Mutational analysis of a helical minibinder against an SRPBCC domain

A tryptophan on one strand of the target, with two lysines close by, was the most distinctive residue of a site that also took in two methionines and the face of a long helix. The target was an SRPBCC domain-containing protein from Actinomycetota, and the binder was a 94-residue helical minibinder. All structures and binding effects were computed rather than measured, and are presumably reasonable estimates.

Target sequence: MSEPTVTVSISIHAPAKEVWEALTDPDDIKKYFMGATVKTDWQVGSPITWSGDWKGKAYQDKGEILAFEPEKKLSYSHWSPMGGTDDAPQNYHVVSVTLHDSGAHTDVTLTQSNLQGGITAADREHRGEYEKNWNSVLQGLKATVED

Starting binder sequence: QSEAARRREEMREIAEEMRATARAIESSASDEEQEELAEALESSLFRMLELLEAASDESDDDEDDEEDERILRRIFYQYFFRWRFWRQAQRLAR

The binder's second helix lay against target Trp54, Lys55 and Lys57, while its third ran from target Met82 past Met34 to Tyr32. Each trial mutated the parent sequence, meaning the best binder so far.

The first trial changed arginine 84, which rested against target Met34 and Trp54, to aspartate. Weaker binding was computed, and the mutation was discarded. The binder could not be placed reliably, perhaps because a short, charged side chain suited these nonpolar neighbours poorly.

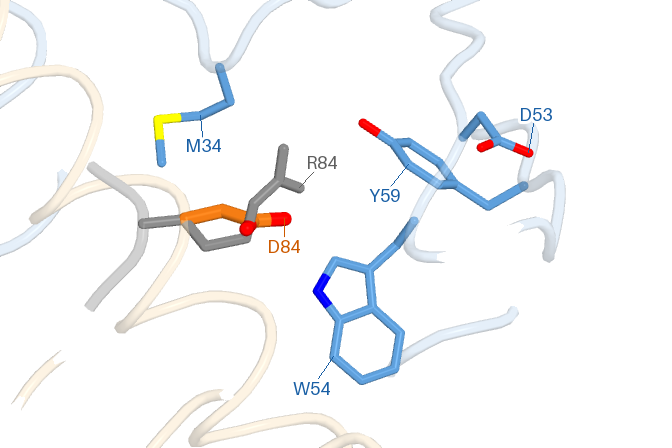
Arginine 84 (gray) to aspartate (orange), with target Met34, Trp54 and Tyr59 (blue). These views use one predicted model apiece and draw its polar contacts as dashes; the discussion ignores those that don't recur across predictions.

The second trial changed glutamine 78, which hydrogen-bonded to target His126, to leucine. Owing to this mutation, the predicted complex strengthened greatly, and leucine entered the parent sequence. It lay against target His126, Glu129 and Tyr130, with a backbone hydrogen bond to Asn133. Binder Arg74 also gained contacts with target Ala122 and His126, and binder Tyr79 hydrogen-bonded to Glu129. Nonpolar packing against the two rings was probably worth more than the glutamine's hydrogen bond.

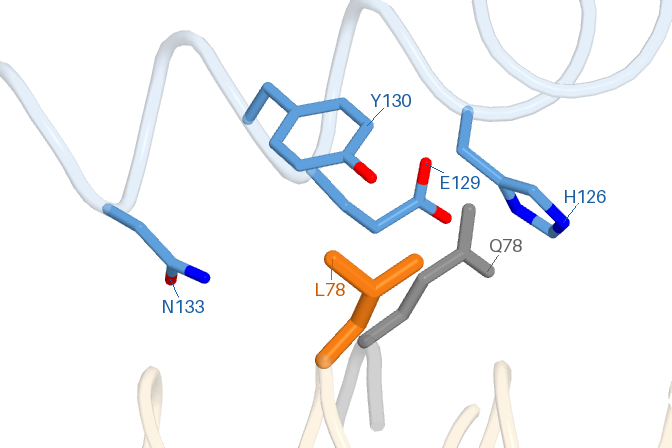
Glutamine 78 to leucine, with target His126, Glu129, Tyr130 and Asn133.

The third trial combined phenylalanine 80 to isoleucine, arginine 82 to isoleucine and leucine 92 to aspartate. On the target, the phenylalanine had touched Trp54, Tyr59 and Met82, the arginine Lys132 and Asn133, and the leucine Lys31, Tyr32 and Gly140. Set against the parent sequence, the variant was predicted to be a far weaker binder and was rejected. No dependable arrangement emerged. Disturbing two nonpolar contacts was a plausible cause, although no mutation could be blamed individually.

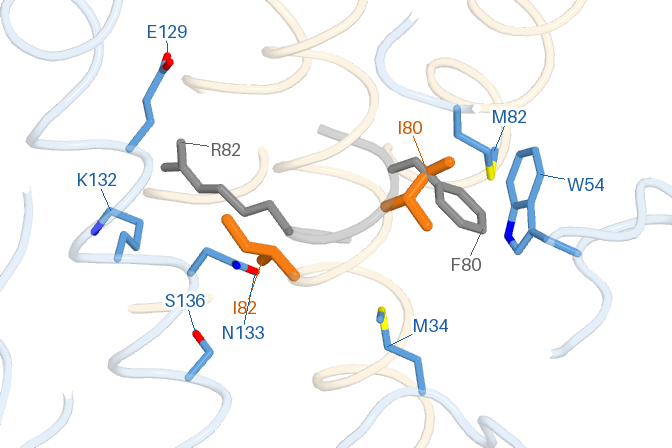
Arginine 82 and phenylalanine 80 each to isoleucine, with target Trp54, Met82, Lys132 and Asn133.

The fourth trial changed phenylalanine 80 to asparagine and leucine 92 to valine, along with arginine 84, then hydrogen-bonded to the backbone of target Met34, to asparagine. Much weaker binding was computed, and the parent sequence stood. Binder Asn80 only grazed the target and Val92 made no lasting contact, while Asn84 still touched target Met34. New packing by binder Phe81 apparently could not compensate for the smaller side chains.

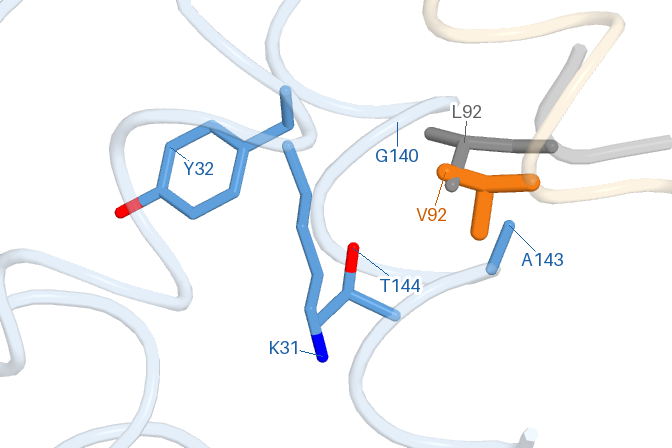
Leucine 92 to valine, with target Lys31, Tyr32 and Gly140.

The fifth trial changed isoleucine 71, which had no consistent target contact, to glutamate. The modelled complex strengthened, and the mutation was kept. The glutamate hydrogen-bonded to target His126, suggesting that a polar group was more useful at this edge of the interface.

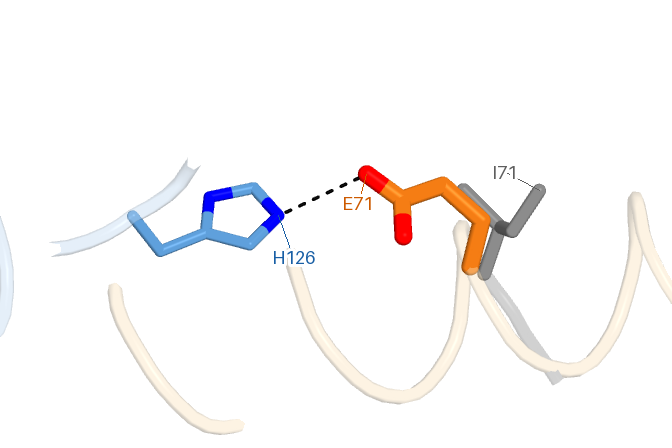
Isoleucine 71 to glutamate, with target His126.

The sixth trial changed serine 27, in the first helix and clear of the target, to alanine. The variant was predicted to be an equivalent binder and was not adopted. Alanine likewise stayed out of contact, and a salt bridge gained and a hydrogen bond lost elsewhere had no evident net effect.

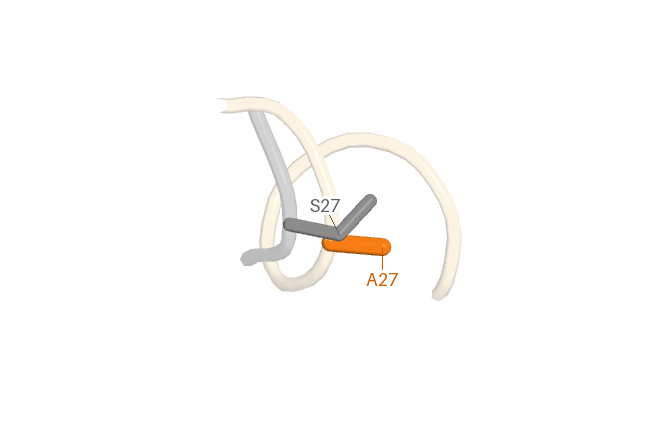
Serine 27 to alanine, with no target residue near enough to draw.

The seventh trial combined glutamate 53 to glutamine, arginine 73 to lysine and isoleucine 75 to tyrosine. The original residues had, respectively, formed a salt bridge with target Lys57, touched Gly84 and brushed His126. Computed binding was far weaker, and the set was dropped. Binder Gln53 and Lys73 kept their neighbours, but the salt bridge disappeared, and Tyr75 found no steady partner. The lost charge pair may have contributed, though it was not tested alone.

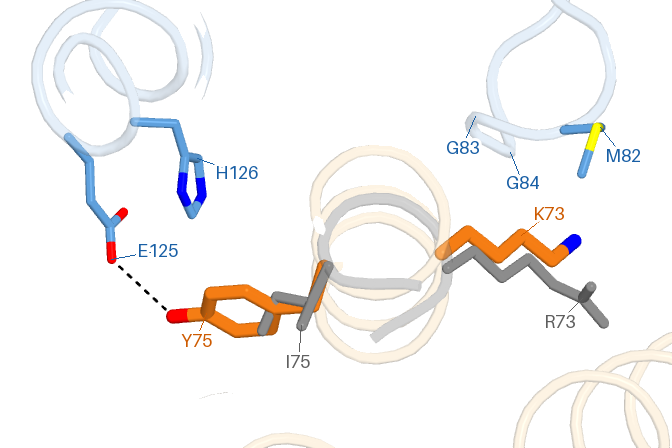
Arginine 73 to lysine and isoleucine 75 to tyrosine, with target Gly84 and His126.

The eighth trial changed glutamate 42, the salt-bridge partner of target Lys55, to methionine. With this mutation the predicted complex weakened sharply, so glutamate stayed. Methionine only skimmed target Trp54 and Lys55, which suggested that this position depended on charge pairing.

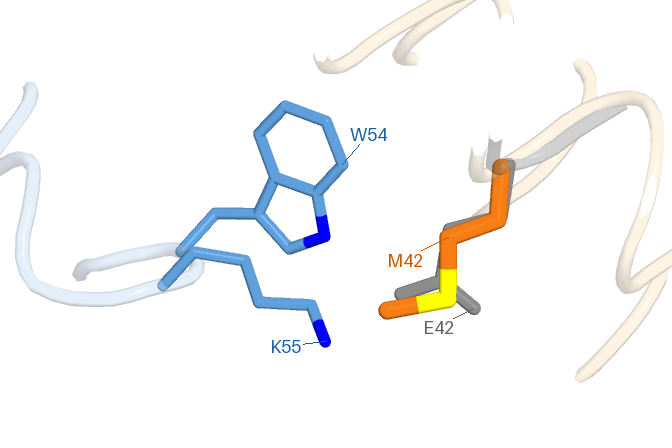
Glutamate 42 to methionine, with target Trp54 and Lys55.

The ninth trial combined serine 43 to aspartate, arginine 74 to tyrosine and arginine 84 to phenylalanine. The serine had no regular partner, the first arginine touched target Ala122 and His126, and the second engaged Met34. The variant was predicted to be a stronger binder and became the parent sequence. Binder Tyr74 retained the old contacts, added target Gly83 and Tyr130, and hydrogen-bonded to the latter. Binder Phe84 lay against target Met34, Asp43 remained free, and Glu71 lost its hydrogen bond. The tyrosine's broader packing was a likely explanation, but its contribution was not isolated.

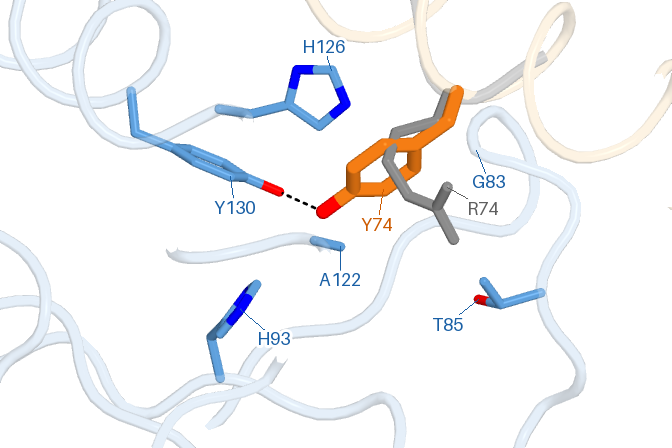
Arginine 74 to tyrosine, with target Gly83, Ala122, His126 and Tyr130.

The tenth trial combined leucine 78 to methionine, arginine 82 to histidine and tryptophan 86 to tyrosine. The leucine side chain had met target His126 and Tyr130, the arginine Lys132, and the tryptophan, marginally, Ser136. Far weaker binding was computed, and none was retained. Methionine made similar contacts to leucine, whereas histidine lost target Lys132 and tyrosine had no stable contact. These modest differences did not readily explain so large a decline.

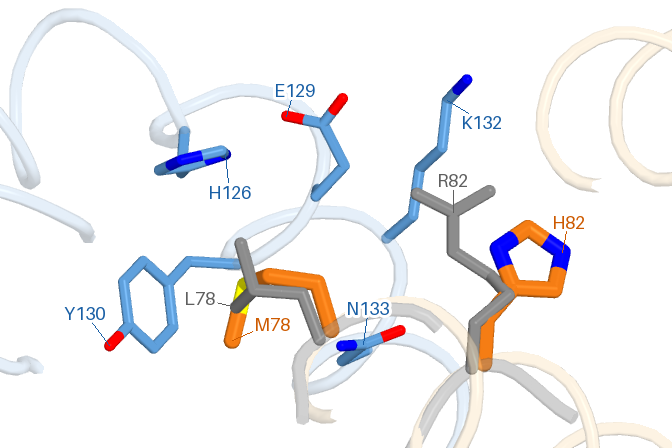
Leucine 78 to methionine and arginine 82 to histidine, with target His126, Tyr130, Lys132 and Asn133.

The eleventh trial changed glutamate 66, which lay outside the interface, to lysine. The modelled complex held about as well as before, and the parent sequence was kept. Lysine also made no contact, presumably leaving the charge reversal unfelt.

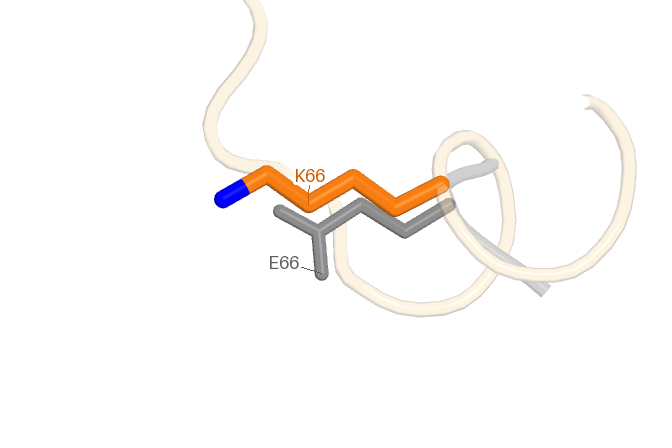
Glutamate 66 to lysine, with no target residue near enough to draw.

The twelfth trial combined glutamate 53 to glutamine, arginine 70 to serine and leucine 78 to aspartate. The glutamate had paired with target Lys57, the arginine had grazed Gly83 and Gly84, and the leucine had covered His126 and Tyr130. The variant, predicted to be a much weaker binder, was rejected. Its position on the target was uncertain. A charge in place of the leucine and the loss of a salt bridge could both have contributed.

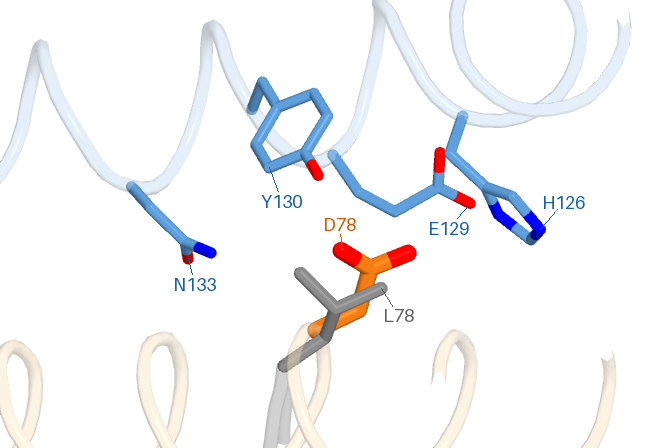
Leucine 78 to aspartate, with target His126, Glu129 and Tyr130.

The thirteenth trial changed arginine 73, which lay against target Gly84, to histidine. Weaker binding was computed, and arginine was retained. Histidine still touched that glycine, and binder Glu71 regained its bond to target His126, so the contacts left the decline unexplained.

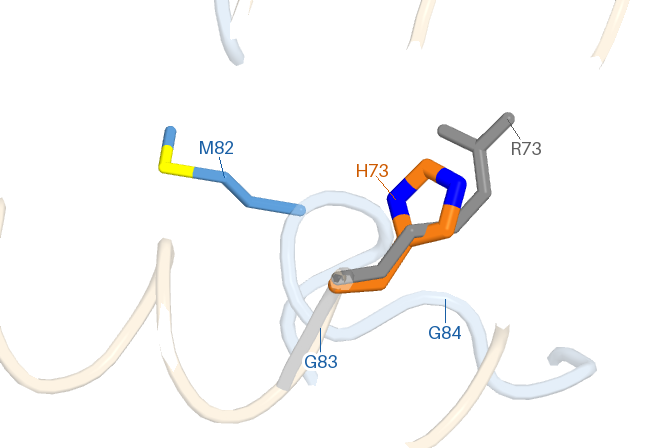
Arginine 73 to histidine, with target Met82, Gly83 and Gly84.

The fourteenth trial changed arginine 70, in light contact with target Gly83 and Gly84, to glutamine. The predicted complex remained about as strong, and the mutation was not carried forward. Glutamine hydrogen-bonded to both glycine backbones, but such bonds may merely have replaced those made with water.

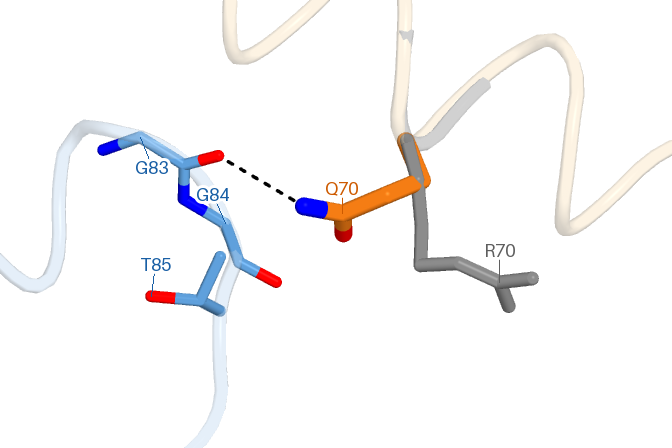
Arginine 70 to glutamine, with target Gly83, Gly84 and Thr85.

The fifteenth trial changed phenylalanine 81, a neighbour of target Met34, to isoleucine. The variant was modelled as a weaker binder and set aside. Isoleucine touched both Met34 and Asn133 on the target, but a flat ring probably fitted the methionine better than a branched chain.

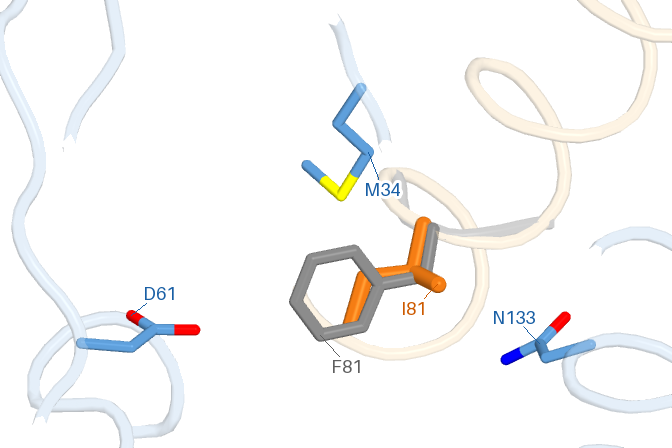
Phenylalanine 81 to isoleucine, with target Met34, Asp61 and Asn133.

The sixteenth trial changed aspartate 57, a second-helix residue without a target partner, to alanine. Computed binding was essentially unaltered, and the parent sequence stood. Alanine also lay clear of the target, which probably accounted for the tolerance.

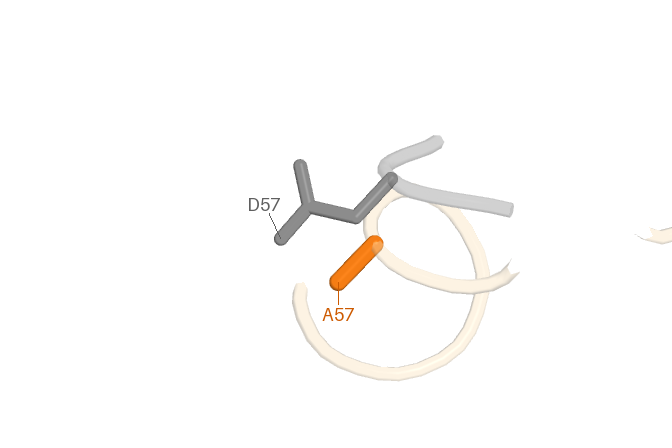
Aspartate 57 to alanine, with no target residue near enough to draw.

The seventeenth trial changed phenylalanine 85, seated among target Phe33, Met34, Asn133 and Val137, to tyrosine. The predicted complex weakened, and the mutation was discarded. Tyrosine kept these contacts and added target Ser136, but its hydroxyl may have been costly to accommodate in a largely nonpolar pocket.

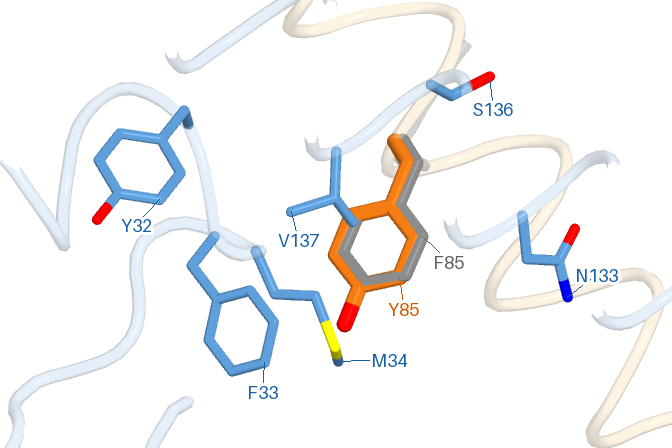
Phenylalanine 85 to tyrosine, with target Phe33, Met34, Ser136 and Val137.

The eighteenth trial changed phenylalanine 85, in the same pocket, to glycine. Against the parent sequence, this variant was predicted to bind more weakly and was not kept. Glycine scarcely reached target Ser136. Binder Phe80 and Phe81 gained contacts, but these apparently did not replace the missing ring.

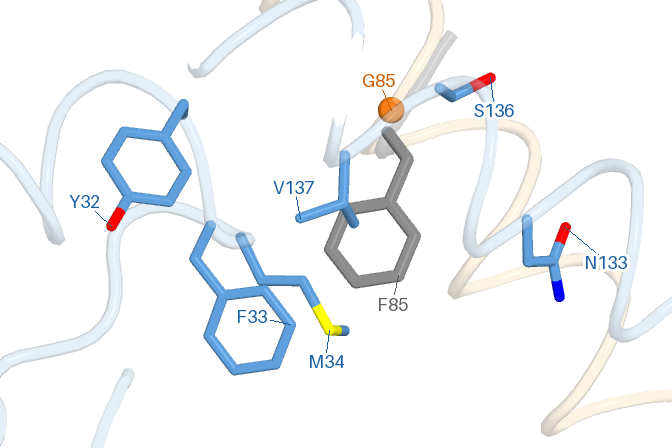
Phenylalanine 85 to glycine, with target Phe33, Met34, Ser136 and Val137.

The best design was therefore that of the ninth trial. It carried serine 43 to aspartate, isoleucine 71 to glutamate, arginine 74 to tyrosine, glutamine 78 to leucine and arginine 84 to phenylalanine. It was predicted to bind far better than the starting design, with a confidently modelled interface.

Final binder sequence: QSEAARRREEMREIAEEMRATARAIESSASDEEQEELAEALEDSLFRMLELLEAASDESDDDEDDEEDERELRYIFYLYFFRWFFWRQAQRLAR

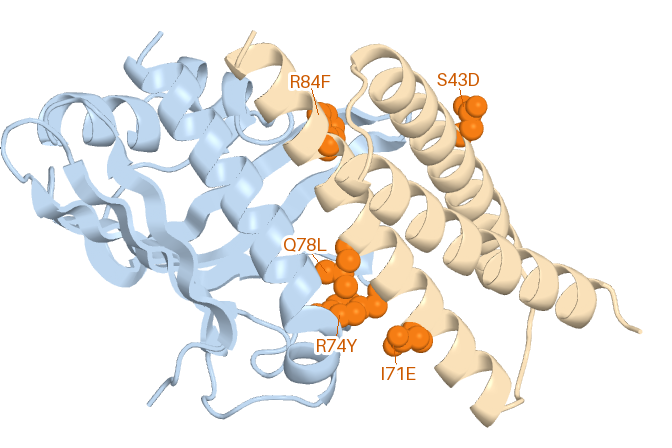
The final complex, with the target pale blue, the binder pale orange and the mutated side chains as orange spheres.

Overall, the predictions favored a nonpolar, largely aromatic face on the binder's third helix. The clearest preferences were for leucine at 78 against target His126 and Tyr130, and for phenylalanine at 81 and 85 around target Met34. Binder Tyr74, Phe80, Phe84 and Leu92 were supported only by combined mutations. Around this face, the predictions favored binder Glu42 opposite target Lys55, arginine over histidine at 73, glutamate over isoleucine at 71 and, less certainly, Glu53 opposite target Lys57. Binder positions 27, 57 and 66 tolerated the changes tried. The changes to avoid, by these predictions, were breaking the salt bridges to the target's lysines, shrinking the packed side chains, adding a hydroxyl at 85 and placing aspartate in the nonpolar face.